# Reshaping a nanobody against an ArnR1-like winged helix domain

The target was an ArnR1-like winged helix-turn-helix domain-containing protein from the TACK group of archaea.

Target sequence: MPCVSPDGKPTASGLKTLNAVKDGAKTPKEISEATGQAMYRVRSGLRELVKAEFLTEMSGDYDLTDKAKEVL

Starting nanobody: EVQLVESGGGLVQPGGSLRLSCAASGFTFSDYVMSWVRQAPGKGLEWIGRILISGFGFYNPSLKSLVTISRDNSKNTLYLQMNSLRAEDTATYYCAREIKGSTILDYWGQGTTVTVSS

A model of the two together, with the target as the first chain:
Amino acid sequence: MPCVSPDGKPTASGLKTLNAVKDGAKTPKEISEATGQAMYRVRSGLRELVKAEFLTEMSGDYDLTDKAKEVL
Amino acid sequence: EVQLVESGGGLVQPGGSLRLSCAASGFTFSDYVMSWVRQAPGKGLEWIGRILISGFGFYNPSLKSLVTISRDNSKNTLYLQMNSLRAEDTATYYCAREIKGSTILDYWGQGTTVTVSS
């Protein structure tokens, strides 16, 4: 299930991941536990959200960009 | 001034339970992820867990069955519930605040000591 729609906006799944990061979850494992999403979906969605510039990644930790804060 | 003050430590018998408190002041407690860390005598720091702004907790896997972290944002207080305590749980217990956007702990309390002994 995609996390970014063709128009470049987050889907419902994308918003779920972004809200978990806003709450303080940092890693794919933490995001999976907080959202209830399977790890493979979390990892795929994180790649989409980084590519779309909603998240940054540093050493396996994820954080919100200013772009993400605009849709949350 | 940011302050974190732990309380509730003391002597407890093996198999017992204890709840530690951490009173926070000088910052907006409800905006911060918080952690508990412990240090046994002569040992290094051992991370216990972290609790998100919403109250969702993540735990050190080796301690997960023994501890529960909770928070009461209306009282600016962080809690650590410990059950089925053993001698190896003897330690000084610290609460600490995460820097926003990071897992780095910037402010620490002075700690409260728990001794598990018969």

The site centred on a short target loop, G24, A25 and K26, with helical residues K22 and D23 on one side and E30, E33 and A34 on the other. The target's D63 lay on a nearby strand. The nanobody met this acidic patch mainly with CDR2, the second of its three binding loops. Numbering runs sequentially along each chain and follows no antibody scheme.

All structures and binding outcomes here were predicted by a computer model, not measured. A script chose the changes and made each mutant from the parent sequence, meaning the best design up to that point.

## CDR2 and the loop around the target's G24

The first mutant, R50Q/G101Y, was far less likely to bind than the starting design, according to the model. In CDR2, R50 had formed a salt bridge with the target's E30 and a hydrogen bond to the backbone of its G24. In CDR3, G101 had only grazed target residues K26 and D63. The mutant could not be placed reliably on the target. Glutamine lacks the charge for a salt bridge, although the bulky new tyrosine may also have contributed.

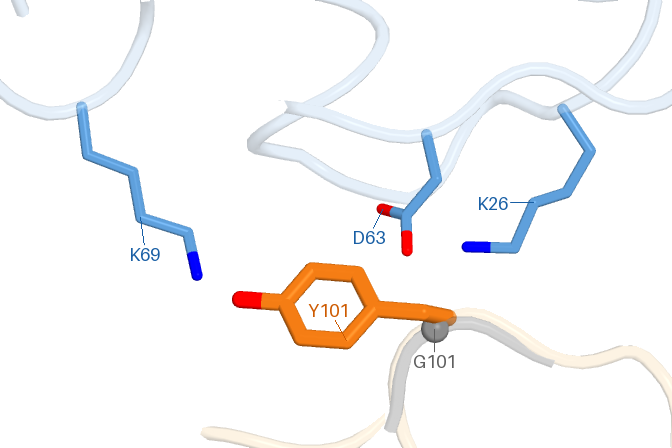
G101Y laid onto the parent's pose near target K26, D63 and K69, with the old side chain in gray, the new one in orange and target residues in blue. Each close-up shows one of several predicted models, with close polar atoms joined by dashes; only those that persist from model to model count as bonds in the text.

With I53L, also in CDR2, the nanobody became more likely to bind in the model. I53 had shared a backbone-to-backbone hydrogen bond with the target's D23. Leucine kept that bond, added one from its backbone to the D23 side chain, and packed against the same residue. Leucine branches farther from the backbone than isoleucine, which may have let the loop settle closer. This mutant became the parent sequence.

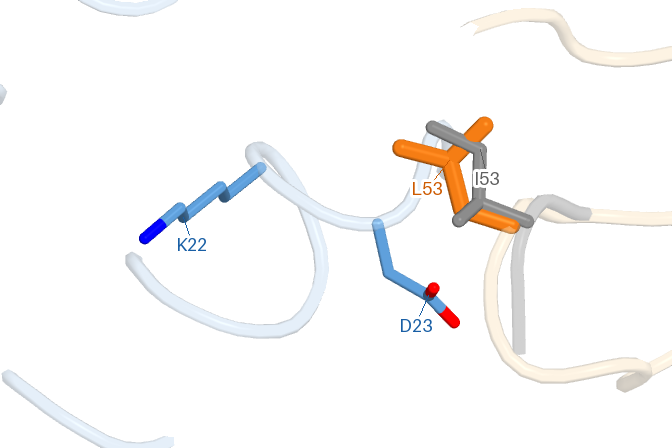
I53L beside the target's K22 and D23.

Changing two neighbours, L52Q/L53Y, made predicted binding much less likely. The binder's L52 had rested against target residues D23, G24 and A25, while L53 held D23, and afterwards no dependable complex emerged. A polar glutamine may have been a poor replacement for that packing, or the tyrosine ring may have been awkward to fit.

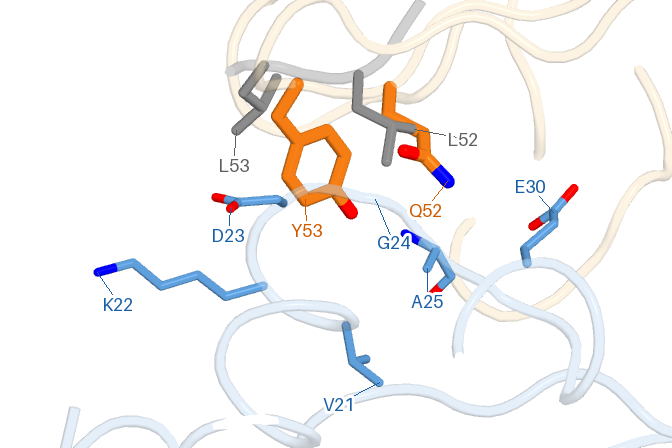
L52Q/L53Y with the target's V21 through A25 and E30.

The model rated L53N/I99R less likely to bind than the parent sequence. N53 retained the backbone-to-backbone bond and the packing with the target's D23, but lost the extra hydrogen bond that had come with leucine. Position 99, in CDR3, had no steady target contact before or after. The binder's V33 gained packing against the target's G24. A looser hold on D23 was a plausible cause of the decline, though neither change was tested alone.

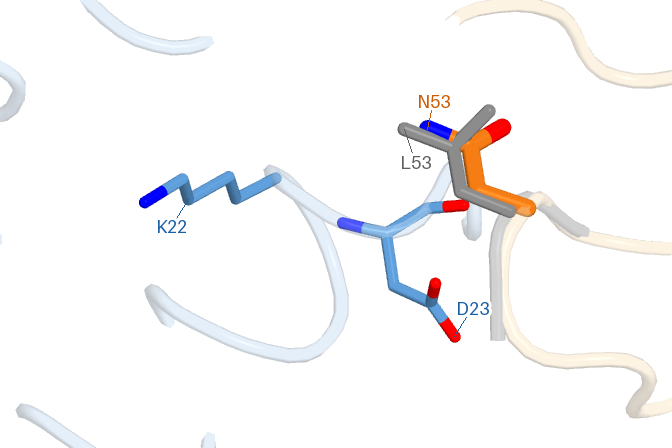
L53N next to target residues K22 and D23.

## CDR2 along the helix bearing the target's E30

On its own, F56N lowered the predicted likelihood of binding. This CDR2 phenylalanine had lain against the target's E33 and A34, whereas asparagine only brushed D23 and A34. Even a charged helix offers nonpolar surface, here an alanine methyl group and the carbon stem of a glutamate, and a small polar side chain probably covered it less well.

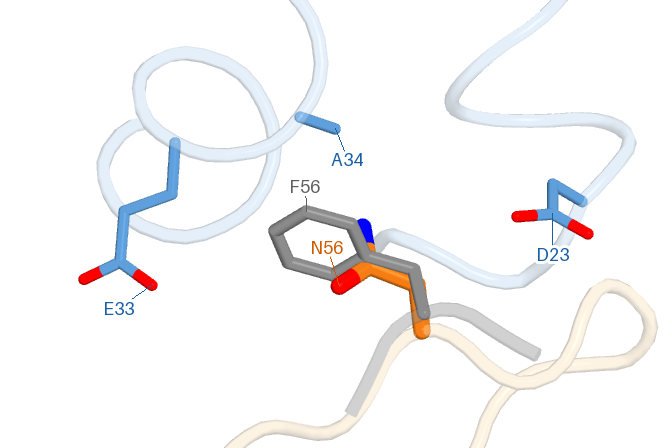
F56N with the target's D23, E33 and A34.

F58N/G101N came out of the model far less likely to bind. The ring of F58, in CDR2, had packed against the target's E30 and E33, while G101 had sat at the fringe of the site. No convincing pose was found for the mutant. Loss of the broad aromatic surface was a reasonable explanation, but its effect could not be separated from that of replacing a flexible glycine.

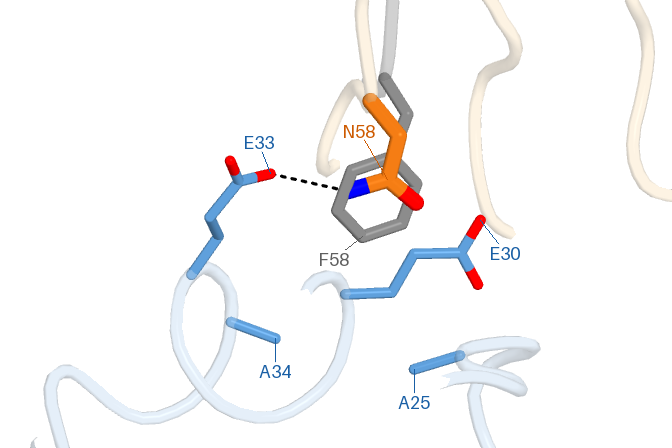
F58N among target residues A25, E30, E33 and A34.

For R50A/L53Y, the computed chance of binding fell steeply. Alanine has neither the reach nor the charge to reproduce R50's bonds to the target's G24 and E30, and tyrosine replaced the leucine that had fitted against its D23. The model settled on no trustworthy arrangement, and either change could have been responsible.

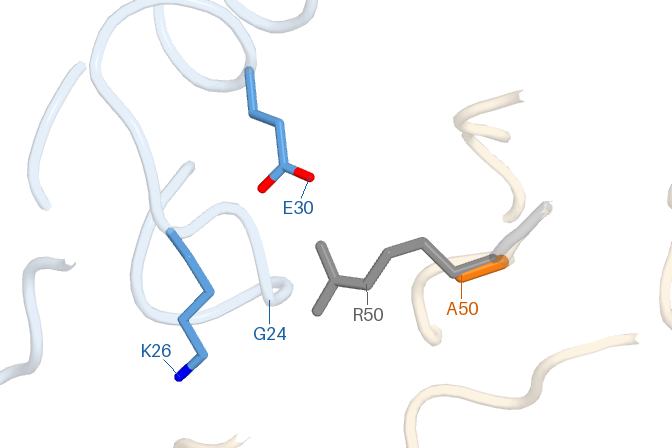
R50A laid onto the parent's pose, with target G24, K26 and E30.

The pair F56I/I99R was more likely to bind, by the model's estimate. The contacts did not explain why. I56 gave up phenylalanine's packing on the target's E33 and A34 for glancing contact with D23 and A34, much as asparagine had, and R99 made no lasting contact. Isoleucine may have suited the spot by staying nonpolar, and arginine may have added a distant attraction to the acidic site. Both changes joined L53 in the parent sequence.

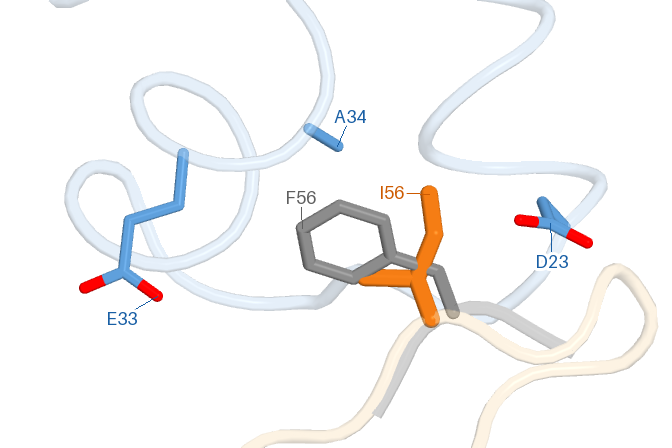
F56I near the target's D23, E33 and A34.

## The surface from the target's K22 to E33

L53F/S102G left the nanobody much less likely to bind in the prediction. Yet F53 kept leucine's hydrogen bonds to the target's D23 and packed against both K22 and D23. In CDR3, S102 had skimmed the target's K26, and glycine skimmed K26 and D63. Nothing in these contacts accounted for so large a drop, although strain around the ring or a floppier CDR3 was conceivable.

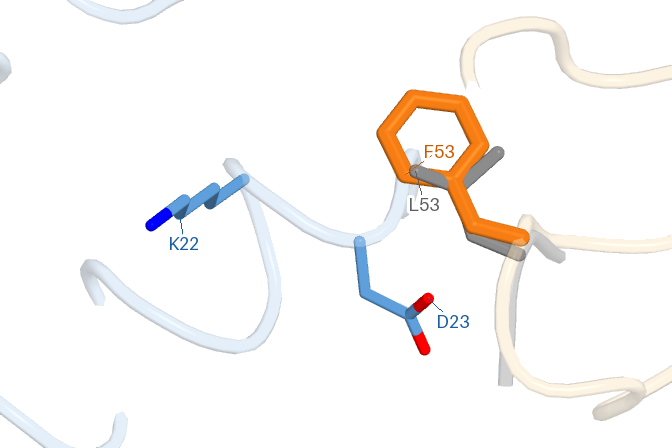
L53F alongside target K22 and D23.

Next came L53Y/F58R, which the model judged far less likely to bind. The parent's L53 had gripped the target's D23 and its F58 had covered the target's E30 and E33, but the mutant had no reliable pose. Arginine might look like a natural partner for two glutamates. In this combination, any attraction apparently failed to offset removing the ring at 58, adding one at 53, or both.

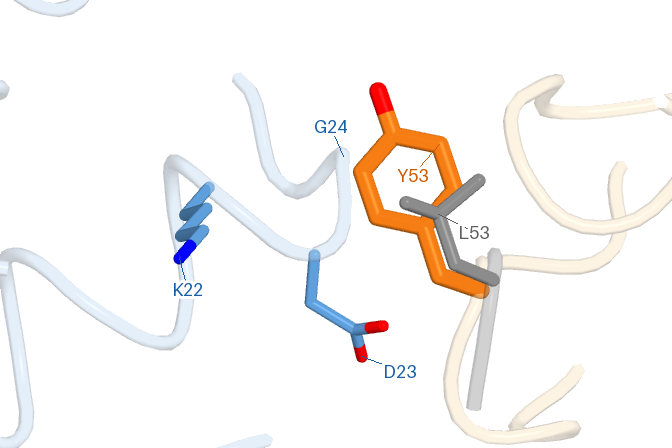
L53Y laid onto the parent's pose beside target K22, D23 and G24.

Predicted binding became far less likely with V33R/R50N. The binder's V33, in CDR1, had made light contact with the target's D23 and G24, close to where R50 bonded to G24 and E30. The model could not position this mutant with confidence. An arginine at 33 evidently did not stand in for the one removed from 50, and it may have crowded the target loop.

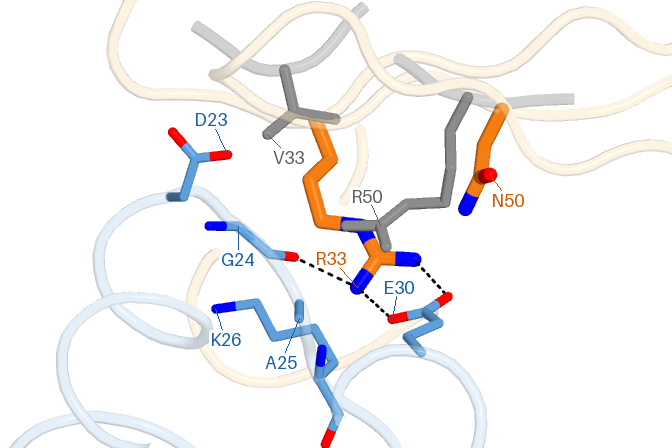
V33R/R50N with the target's D23 through K26 and E30.

Two serines, R50S/F58S, sharply reduced the modelled likelihood of binding. Both original residues had engaged the target's E30, one through a salt bridge and the other through packing. Serine was probably too short to do either job, and no credible complex was predicted.

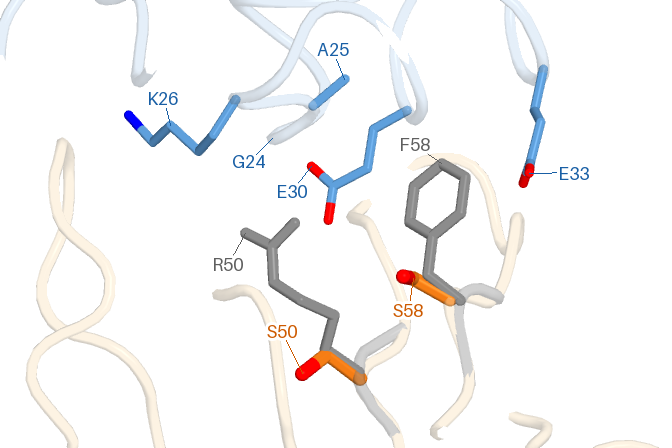
R50S/F58S laid onto the parent's pose, with target G24, A25, K26, E30 and E33.

## The edges and centre of the site

L53K/G101H raised the likelihood of binding in the model. K53 preserved leucine's hydrogen bonds and packing with the target's D23 and added a hydrogen bond to the backbone of its K22. Lysine can do both because a long carbon chain carries its amino group. Where G101 had hardly reached the target, H101 packed against D63 and hydrogen-bonded to it. Either gain could have mattered, and both changes were carried into the parent sequence.

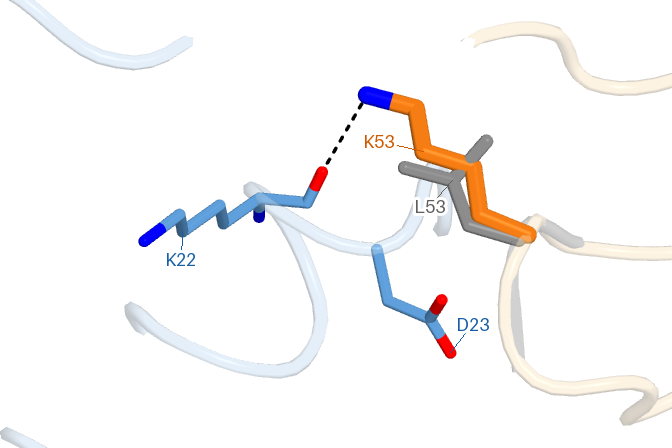
L53K with target residues K22 and D23.

The single change R50N gave a mutant that the model found far less likely to bind. Without the arginine that had bonded to the target's G24 backbone and E30, the nanobody had no well-defined placement. Earlier changes at 50 had come with partners, so this one showed that replacing R50 was enough by itself. Asparagine can donate hydrogen bonds, which suggested that length and positive charge were what it lacked.

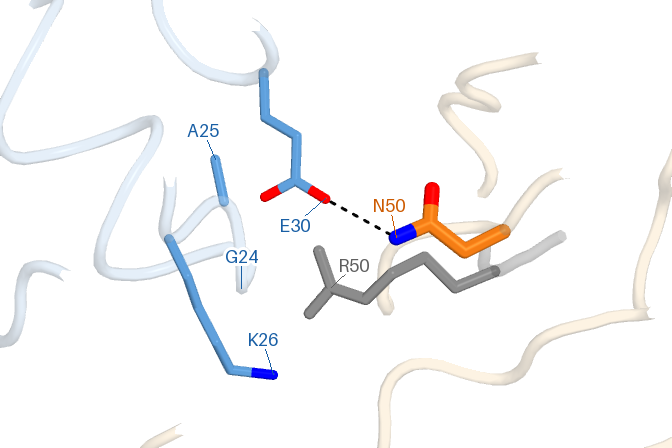
R50N near the target's G24, A25, K26 and E30.

With F58L/H101G, the predicted odds of binding dropped a long way. L58 still packed against the target's E30 and E33, as phenylalanine had. Returning to glycine at 101 removed the hydrogen bond and packing with the target's D63, leaving only a faint touch on its K26. That was the visible loss, but leucine may also have covered the helix less effectively than a flat ring.

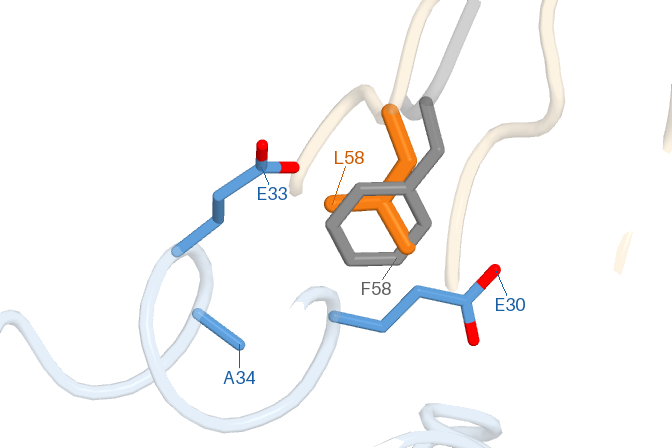
F58L beside target E30, E33 and A34.

L52K alone was much less likely to bind, as the model saw it. Leucine had packed across the target's D23, G24 and A25, and lysine yielded no dependable pose. Glycine and alanine offer mostly backbone and a methyl group, so a charge pressed against them would probably lose water without gaining a good partner. Lysine had been accommodated just one position along, at 53.

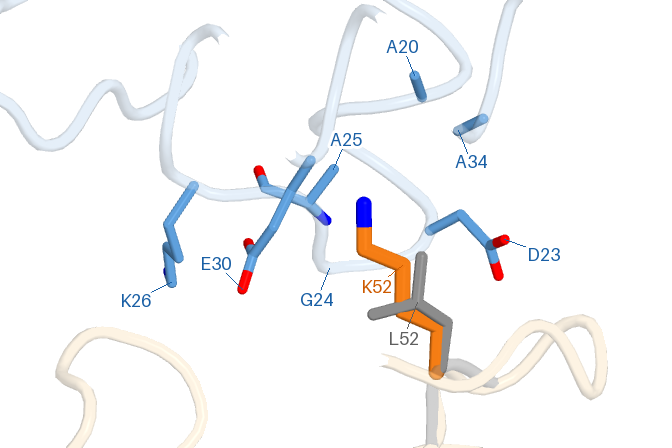
L52K laid onto the parent's pose, with target residues including D23, G24, A25 and E30.

The model put S54Q/F58L far below the parent sequence in likelihood of binding. In CDR2, S54 had hydrogen-bonded to the target's D23 through both its backbone and its hydroxyl group. Glutamine kept the backbone bond but traded the side-chain bond for packing, perhaps because it was too long for the same geometry. L58 again retained contact with the target's E30 and E33. Both mutants carrying F58L fared poorly, but each had also lost a hydrogen bond elsewhere, so leucine's share remained uncertain.

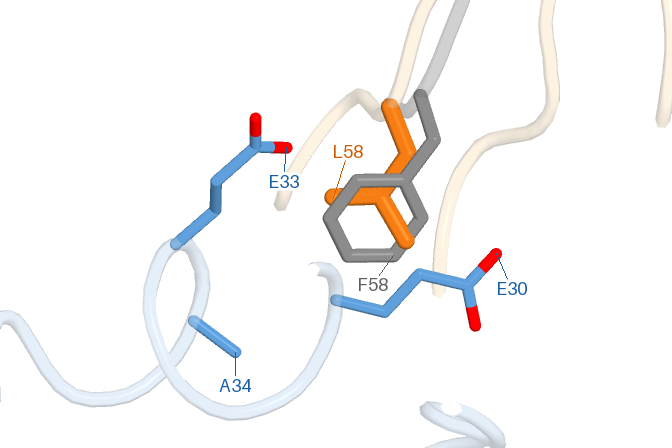
F58L with the target's E30, E33 and A34.

## CDR3 and the target's K26

E98P/H101K, both in CDR3, made binding far less likely by the model's reckoning. E98 had lightly touched the target's K26, and proline made no steady contact. K101 still packed against the target's D63, but it lacked histidine's hydrogen bond and brought a positive charge near the target's K69. Elsewhere, the binder's V33 gained packing on target G24, while its I56 lost the packing on target A34 that it had in this parent. Charge repulsion, the missing bond and an altered loop shape were all possible causes.

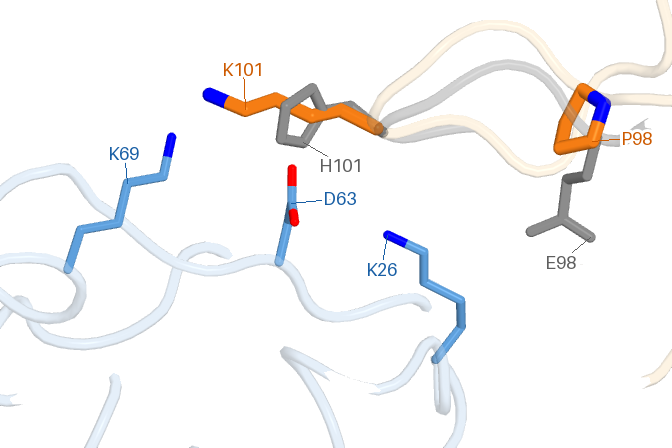
E98P/H101K with target residues K26, D63 and K69.

Two prolines, G57P/K100P, produced a mutant that was more likely to bind in the model. Neither position, 57 in CDR2 or 100 in CDR3, contacted the target steadily before or after. The new contacts instead gathered around the target's K26: the binder's R50 packed against it, E98 formed a salt bridge with it, and the backbone of S102 hydrogen-bonded to it. Proline restricts the backbone, so one or both changes may have held neighbouring residues in a more useful shape. Both were kept.

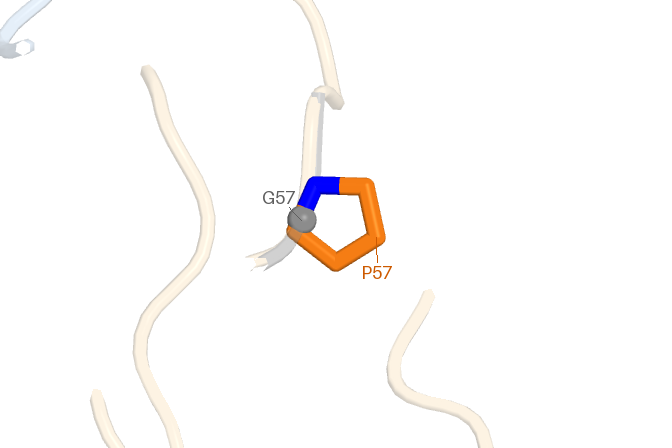
G57P, with no target residue close enough to be drawn.

## The whole interface

That mutant was the best design overall, differing from the start by I53K/F56I/G57P/I99R/K100P/G101H. The model predicted its interface with confidence and rated it far more likely to bind than the starting nanobody.

Final nanobody: EVQLVESGGGLVQPGGSLRLSCAASGFTFSDYVMSWVRQAPGKGLEWIGRILKSGIPFYNPSLKSLVTISRDNSKNTLYLQMNSLRAEDTATYYCARERPHSTILDYWGQGTTVTVSS

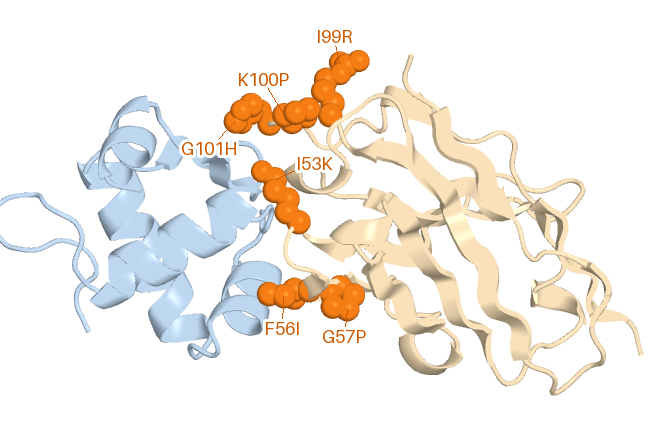
The final complex, with the target in pale blue, the binder in pale orange and side chains that differ from the start as orange spheres.

The predictions favored a binder anchored by CDR2. The clearest preferences were arginine at 50, linking the target's G24 backbone and E30, and nonpolar leucine at 52, covering its D23 to A25. Position 53 did best with leucine or lysine against the target's D23, and lysine also reached the K22 backbone. A small hydrogen-bonding serine at 54 and an aromatic phenylalanine at 58 looked worth keeping, though that evidence came from paired changes. Position 56 appeared to suit a nonpolar side chain near the target's A34.

In CDR3, the favored design had histidine at 101 against the target's D63, with E98, S102 and T103 surrounding its K26. The prolines at 57 and 100 helped as a pair without steady contacts of their own.

The predictions argued against short, neutral residues at 50, lysine at 52 and asparagine at 56. Aromatic rings at 53, glutamine at 52 and lysine at 101 also appeared only in poor mutants, always alongside another change. Acidic as the site was, positive charge was not welcome everywhere on the binding face: it was favored where the side chain could reach a specific partner while preserving the packing around it.